# Editing a nanobody against anosmin-1

The surface this nanobody covers lies on a fibronectin type-III domain of human anosmin-1. It is a stretch of β-strands and adjoining loops, where polar and charged side chains mingle with hydrophobic ones. Every structure and binding effect described here is computed, not measured.

Target sequence: KPENLSASFIVQDVNITGHFSWKMAKANLYQPMTGFQVTWAEVTTESRQNSLPNSIISQSQILPSDHYVLTVPNLRPSTLYRLEVQVLTPGGEGPATIKTFRTPELPPS

Starting nanobody: QVQLVETGGGLVQPGGSLRLSCTASGFLFKQQSMNWVRQAPGKGLEWLSSIKSSGGSTTYADSVKGRFTISRDNAKNTLYLQMNSLQPDDTAVYFCARILSREDLGLATYWGQGTQVTVSS

This is the structural model for those sequences.
């Protein structure tokens, strides 16, 4: 199971780039895994009567098993993002961990 | 960008059958457990069924066990729900979803827009 999900953000002008990282527990390091599927999405709030929350537009990327960092450009400022990191295995789905991060505000112009 | 698109809903008489489909894109569908969830008018979310990534292990809520069958075709990135013996209280919007916990459906990782199923005479 991915552990210690963390984020750092770089703000350049109006663009925010996120560097997301995680670790695998020592006991899991010799289990077969083929990589990670990393999914991120802006968190939305339900506003409709008798409906599910607003649609979440999610993006996903597959990483090799020796990659523990994902770089995501063009994030919105002051915005909550949900990050999921899932281990991929030859036998199918692996364990996943979700954590939410808030991007920084843009500096005043 | 992750997309889940449900189709196959509609109006059906009590006792009838419908087959729902959910086409997935933008993620590695064949590596995910997938679920069907519904929301009846004025009610909360109700988990219905799960199927593991390989298709070999399925689970069902007691309310639909024996009447609904979940299946998947990983080559087509498609999830299915066969619904038989439909009754008026099955009326709801049906969603396919990837969720982490049946106890907190609001934290689903992926959701579709849903397809309306209406059972009335």
């Amino acid at each position: 199971k991915p552990e210690n999900l963390s984020a750092s953000f770089i703000v350049q002008d109006v663009n925010i780039t996120g560097h997301f990282s995680w670790k695998m527990a020592k006991a899991n390091l010799y289990q077969p895994m083929t990589g990670f599927q990393v999914t991120w999405a802006e968190v939305t709030t339900e506003s409709r009567q008798n409906s599910l929350p607003n649609s979440i537009i999610s993006q996903s990327q597959i990483l090799p098993s020796d990659h523990y960092v994902l770089t995501v450009p063009n994030l919105r400022p002051s915005t909550l993002y949900r990050l999921e990191v899932q281990v991929l295995t030859p036998g199918g789905e692996g364990p996943a961990t979700i954590k939410t991060f808030r991007t920084p505000e843009l500096p005043p112009s | 960008q992750v997309q889940l698109v449900e189709t196959g809903g509609g109006l059906v008489q009590p006792g009838g059958s419908l087959r729902l489909s959910c086409t997935a894109s933008g993620f590695l569908f064949k590596q995910q457990s997938m679920n069907w969830v519904r929301q009846a008018p004025g009610k909360g979310l109700e988990w219905l069924s799960s199927i593991k990534s390989s298709g070999g292990s399925t689970t069902y809520a007691d309310s639909v066990k024996g009447r609904f069958t979940i299946s998947r075709d990983n080559a087509k990135n498609t999830l299915y729900l066969q619904m038989n013996s439909l009754q008026p209280d099955d009326t709801a919007v049906y969603f396919c979803a990837r969720i982490l916990s049946r106890e907190d459906l609001g934290l689903a990782t992926y959701w579709g827009q849903g397809t309306q199923v209406t059972v009335s005479s």

Residues are numbered sequentially along each chain, not by an antibody scheme, and belong to the nanobody unless marked as the target's. Each mutant is made from, and compared with, the best sequence so far: the working design.

## Y110→L

Y110 lies in CDR3, the third binding loop. Its contacts are unknown, because the starting design cannot be placed reliably on the target. Predicted binding after Y110→L is worse than that of the working design. The mutant has no dependable placement either, so contacts cannot explain the loss. The edit is dropped.

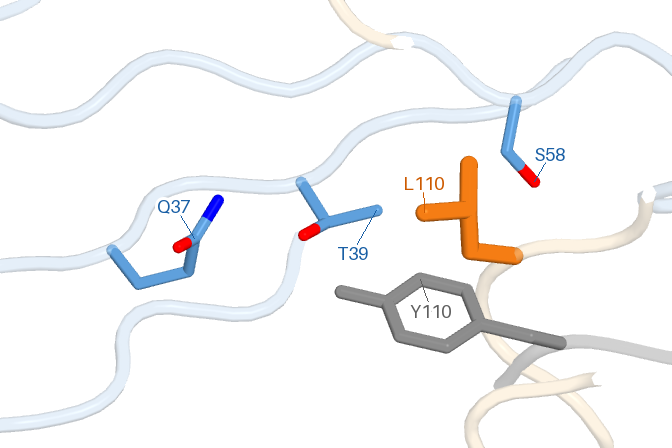
Y110→L near target Q37, T39 and S58, with the old side chain gray, the new one orange and target residues blue. In every panel, a dashed line is a polar contact in that particular model; the description keeps to bonds found in a majority of the models.

## L28→I, Q31→F and Q32→R

These three CDR1 residues likewise have no known partners. Incorporating the edits is predicted to reduce affinity. The binding geometry is still unresolved and offers no explanation, and the starting sequence stays.

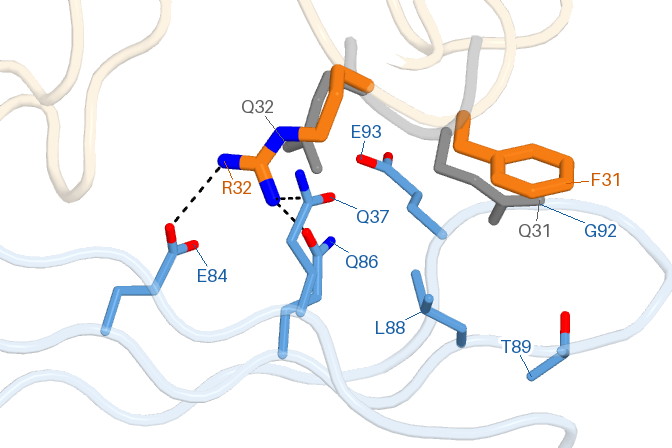
Q31→F and Q32→R near target Q37, Q86, L88 and E93.

## Q31→V, Q32→T and L105→P

Two CDR1 glutamines and a CDR3 leucine change, none with established contacts. This mutant's modelled engagement with the target intensifies greatly, and it becomes the working design.

A defined interface now appears. V31 rests against target L88 and G92 and makes a backbone hydrogen bond to target Q86. T32 hydrogen-bonds to target Q37, while P105 has no consistent partner. Short, branched side chains may fit close to the strands, and proline may stiffen CDR3, but the three edits share the credit.

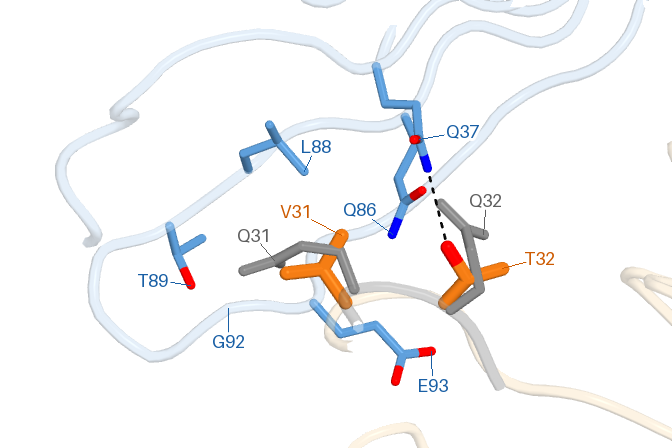
Q31→V and Q32→T near target Q37, Q86, L88 and G92.

## T32→Y, S33→K and G106→D

In CDR1, T32 and S33 hydrogen-bond to target Q37 and E93, respectively. In CDR3, G106 grazes target R48 and R82. Predicted binding after these edits is far worse than that of the working design, which is retained. The mutant has no reliable placement, perhaps because larger side chains disrupt close polar contacts.

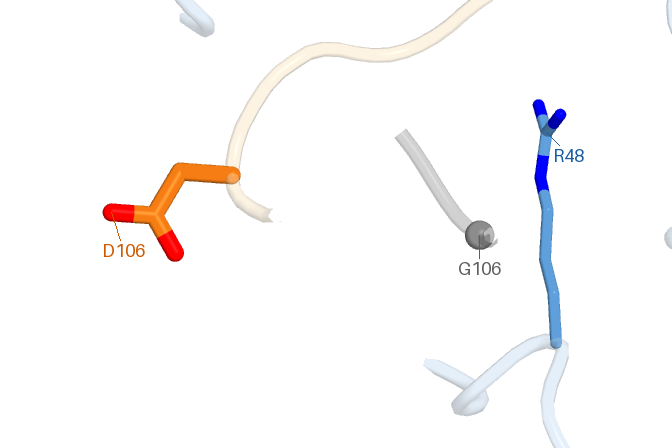
G106→D near target R48, with the mutant overlaid on the earlier design's pose.

## T109→Q

T109 in CDR3 touches target T39 and E84, hydrogen-bonds to that glutamate, and makes a backbone hydrogen bond to target S58. Incorporating T109→Q is expected to reduce affinity sharply. The complex becomes uncertain, possibly because glutamine is too long for this space. Threonine stays.

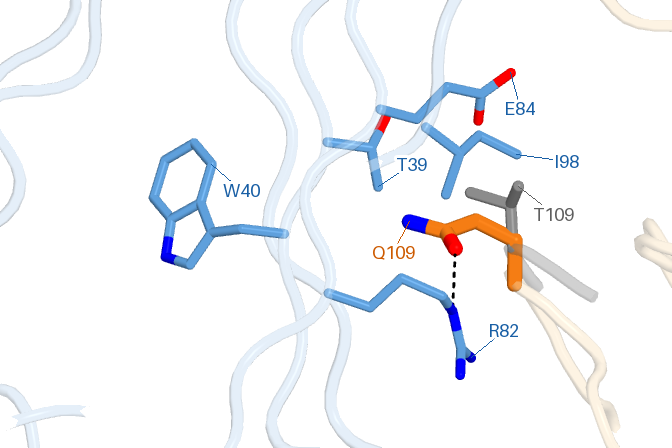
T109→Q near target T39, R82, E84 and I98.

## R98→Y

R98 in CDR3 forms a salt bridge with target E84. The R98→Y mutant's predicted engagement fades severely, so arginine is kept. No clear binding geometry survives, plausibly because neutral tyrosine cannot replace the charge pairing.

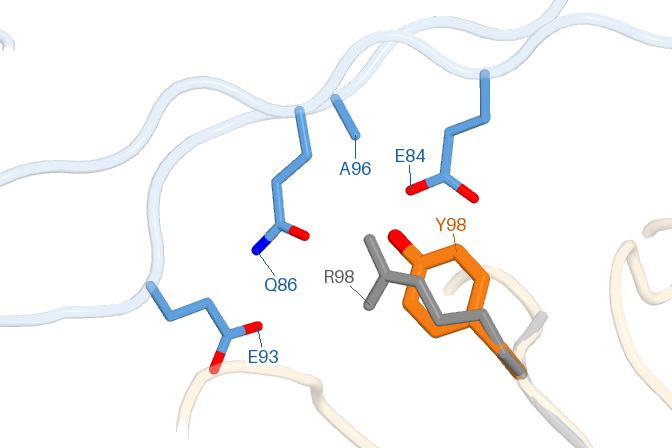
R98→Y near target E84, Q86, E93 and A96, overlaid on the earlier design's pose.

## F27→Y, L28→A and G106→A

In CDR1, F27 brushes target Q37 and S60, while L28 lies against target I62 and makes a backbone hydrogen bond to target Q37. G106 lightly contacts target R48 and R82. Computed binding is far worse than that of the working design, and the edits are discarded. The mutant cannot be placed with confidence. Losing leucine's hydrophobic contact is one possible cause, though the other edits may contribute.

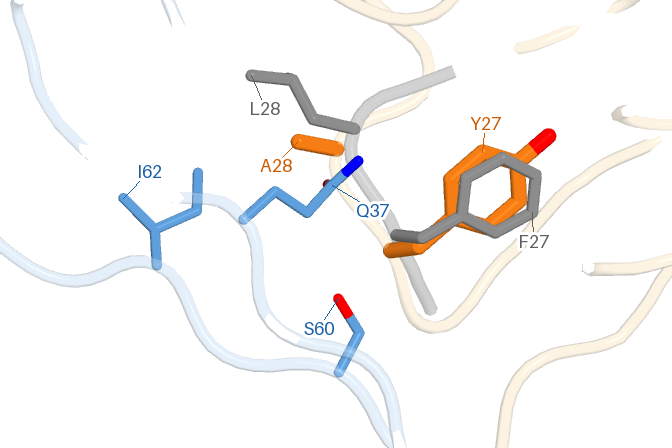
L28→A and F27→Y near target Q37, S60 and I62.

## L107→M

L107 in CDR3 sits against target R82 and I98. Incorporating L107→M is predicted to boost affinity, and the edit joins the working design. Methionine keeps both contacts and adds target S47. Its longer, unbranched side chain probably reaches the target loop while still lying along the strands.

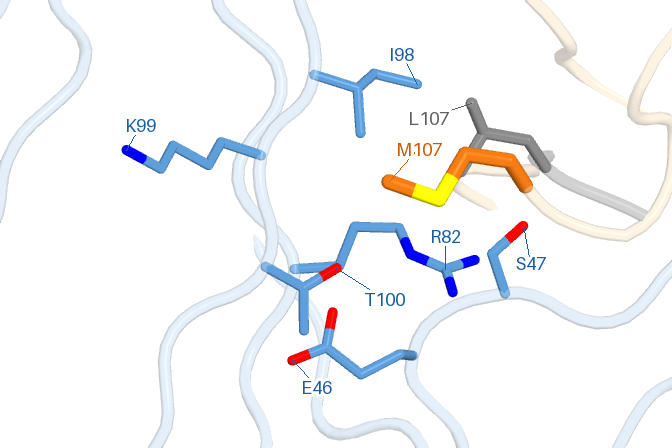
L107→M near target S47, R82 and I98.

## K52→R

K52 in CDR2 only grazes target E93. The K52→R mutant's modelled engagement remains about steady, so lysine stays. Arginine does form a salt bridge with target E93, but the cost of taking both charges out of water may offset it.

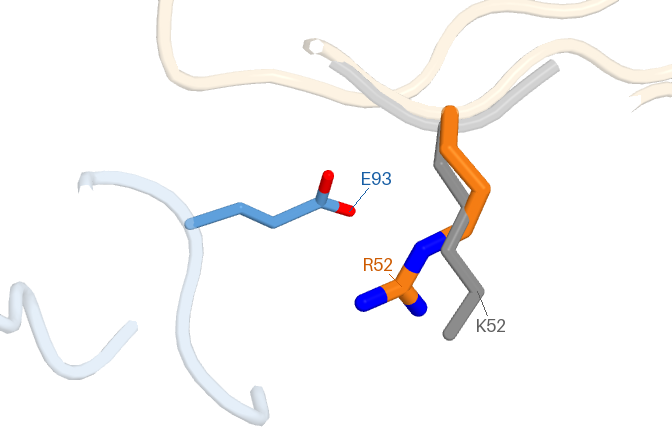
K52→R near target E93.

## R98→Q

R98 both lies against target E84 and pairs with its charge. Predicted binding after R98→Q is far worse than that of the working design, and the edit is rejected. Placement again becomes unreliable. Glutamine and tyrosine can both hydrogen-bond, yet neither substitutes, which suggests that arginine's positive charge and reach matter.

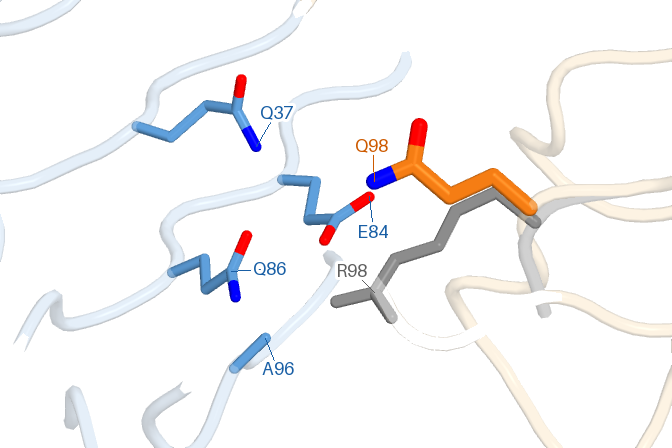
R98→Q near target Q37, E84, Q86 and A96, overlaid on the earlier design's pose.

## F27→L, L100→I and A108→F

F27 skims target Q37 and S60. In CDR3, L100 covers target A96, T97 and I98, and A108 makes a backbone hydrogen bond to target R82. Incorporating these edits is expected to reduce affinity greatly, and none is kept. No trustworthy complex emerges. Phenylalanine may crowd a close backbone approach, although its effect is not isolated.

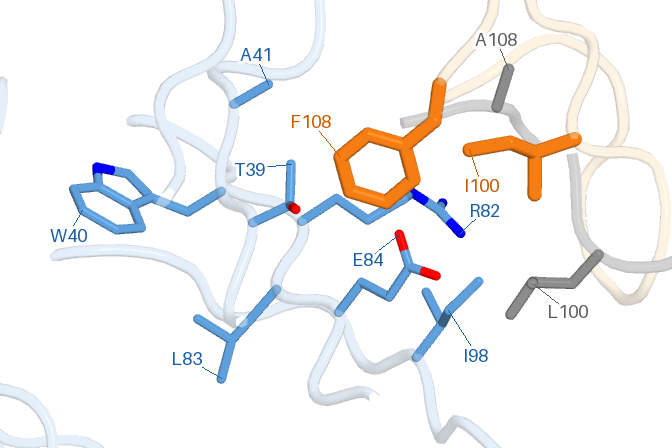
A108→F and L100→I near target T39, R82, E84 and I98.

## S53→R, E103→T and M107→Y

S53 in CDR2 holds target E93 through hydrogen bonds, one involving backbone. E103 in CDR3 has no steady partner, and M107 touches target S47, R82 and I98. This mutant's computed engagement fades sharply, leaving the working design unchanged. Its position on the target is unresolved, perhaps because arginine or tyrosine is too bulky for the existing contacts.

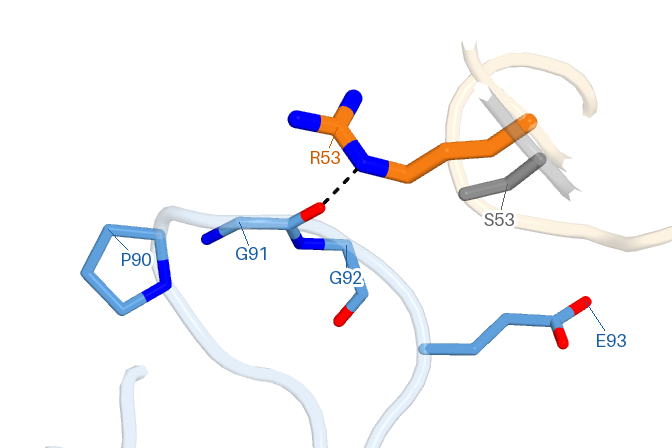
S53→R near target P90, G91, G92 and E93.

## L28→N, T32→L and L100→K

L28 and T32 both hydrogen-bond to target Q37. L28 also meets target I62, and L100 rests on target A96, T97 and I98. Predicted binding is far worse than that of the working design, so the edits are dropped. The mutant has no settled placement. Two hydrophobic side chains turn polar and a hydroxyl disappears, and any of these changes could be responsible.

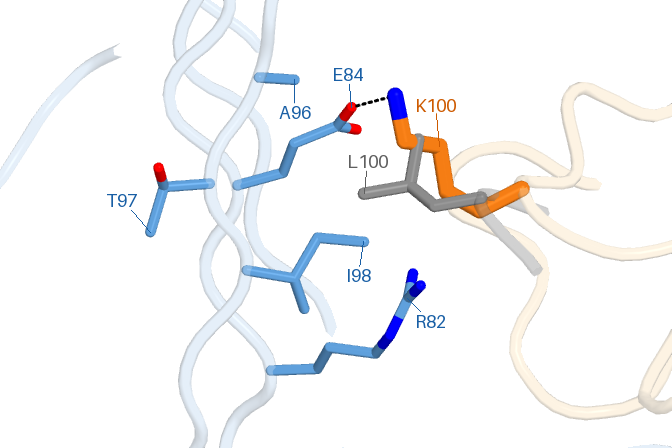
L100→K near target A96, T97 and I98.

## Y110→L

In the present working design, Y110 leans on target T39 and S58. Incorporating Y110→L is predicted to boost affinity, and the edit is carried forward. Leucine retains only the contact with target T39, so the contacts do not explain the gain. The same edit is unfavorable in the starting sequence, which shows how much an edit's value can depend on the rest of the binder.

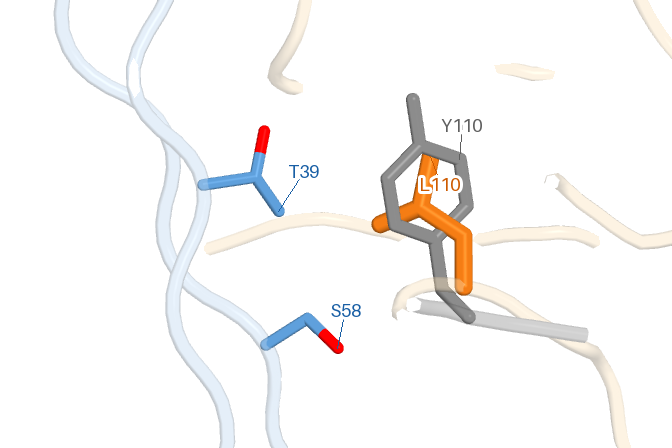
Y110→L near target T39 and S58.

## T109→A

T109 now touches target R82, E84 and I98, with its hydrogen bonds to target E84 and S58 intact. The T109→A mutant's predicted engagement remains roughly steady, and threonine is retained.

Alanine keeps the backbone bond to target S58 and meets target T39, while L100 gains contact with target E84. The hydroxyl therefore seems dispensable. Taken with the glutamine mutant, this suggests that small size matters more here than polarity.

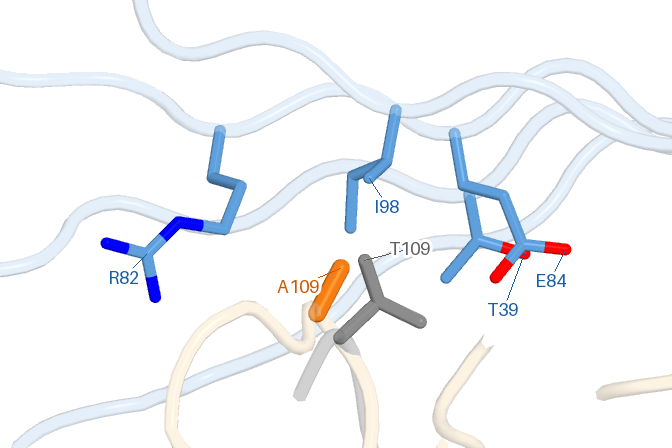
T109→A near target T39, R82, E84 and I98.

## V31→F, S53→G and M107→F

V31 contacts target Q86, L88 and G92, S53 bonds to target E93, and M107 spans target S47, R82 and I98. Modelled binding after these edits is far worse than that of the working design, which stands. The mutant cannot be located reliably on the target. The aromatic rings may not fit, or the loss of serine's hydroxyl may be costly.

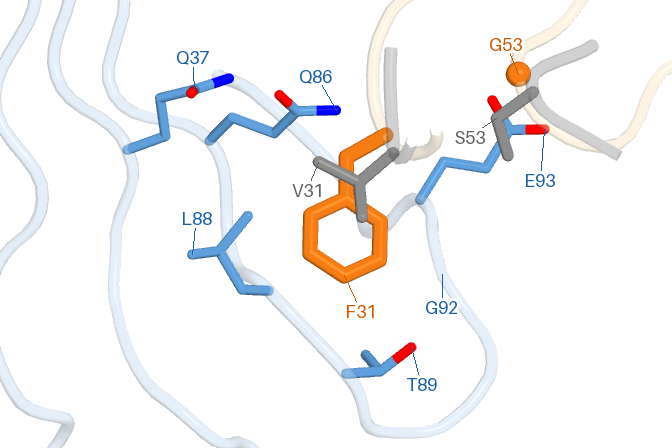
V31→F and S53→G near target Q86, L88, G92 and E93.

## K52→R

K52 still makes only glancing contact with target E93. Incorporating K52→R is expected to leave affinity essentially unaltered, and lysine remains. This time arginine also just brushes target E93, consistent with a peripheral position where either residue serves.

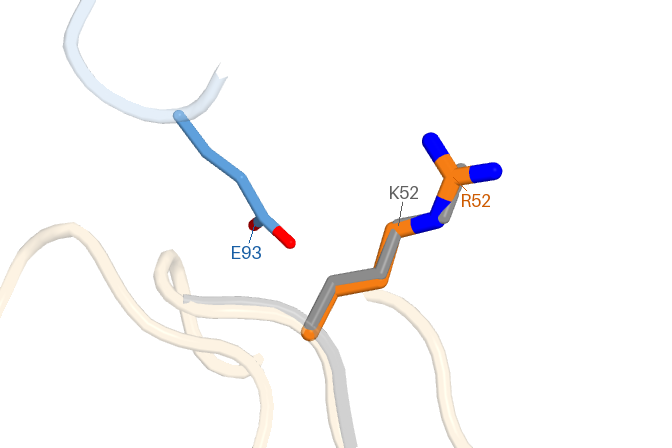
K52→R beside target E93.

## The final design and what the target wants

The best design overall carries Q31→V, Q32→T, L105→P, L107→M and Y110→L. Its predicted binding is far better than that of the start, and its interface is modelled with moderate confidence.

Final nanobody: QVQLVETGGGLVQPGGSLRLSCTASGFLFKVTSMNWVRQAPGKGLEWLSSIKSSGGSTTYADSVKGRFTISRDNAKNTLYLQMNSLQPDDTAVYFCARILSREDPGMATLWGQGTQVTVSS

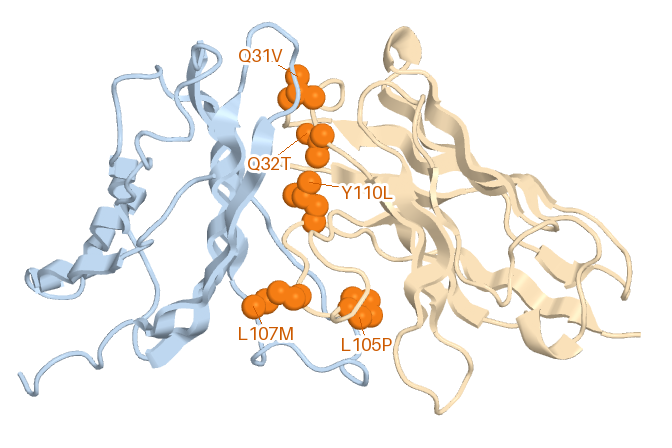
The final complex, with the target pale blue, the nanobody pale orange and side chains that differ from the start as orange spheres.

The predictions favor an interface centered on CDR3. The clearest preference is for arginine at 98, paired with target E84. Around it they favor flexible methionine at 107 across target S47, R82 and I98, a small residue at 109, and, in this setting, leucine at 110 against target T39. L100 adds hydrophobic contact, and G106 and A108 make backbone hydrogen bonds to target R82.

Elsewhere, the favored design places L28 on target I62, compact V31 on target L88, and the small hydroxyl-bearing T32 and S53 at target Q37 and E93. These preferences are less certain because they come from combined edits. The unedited framework also contributes, with V2 and L45 pairing backbones with target S58 and Q49, and W111 resting on target P53 and I56.

The predictions argue against neutral replacements at 98 and a long side chain at 109. More tentatively, they disfavor aromatic rings at 31 and 107, bulk at 32, 53, 106 and 108, and polar substitutes for the leucines at 28 and 100.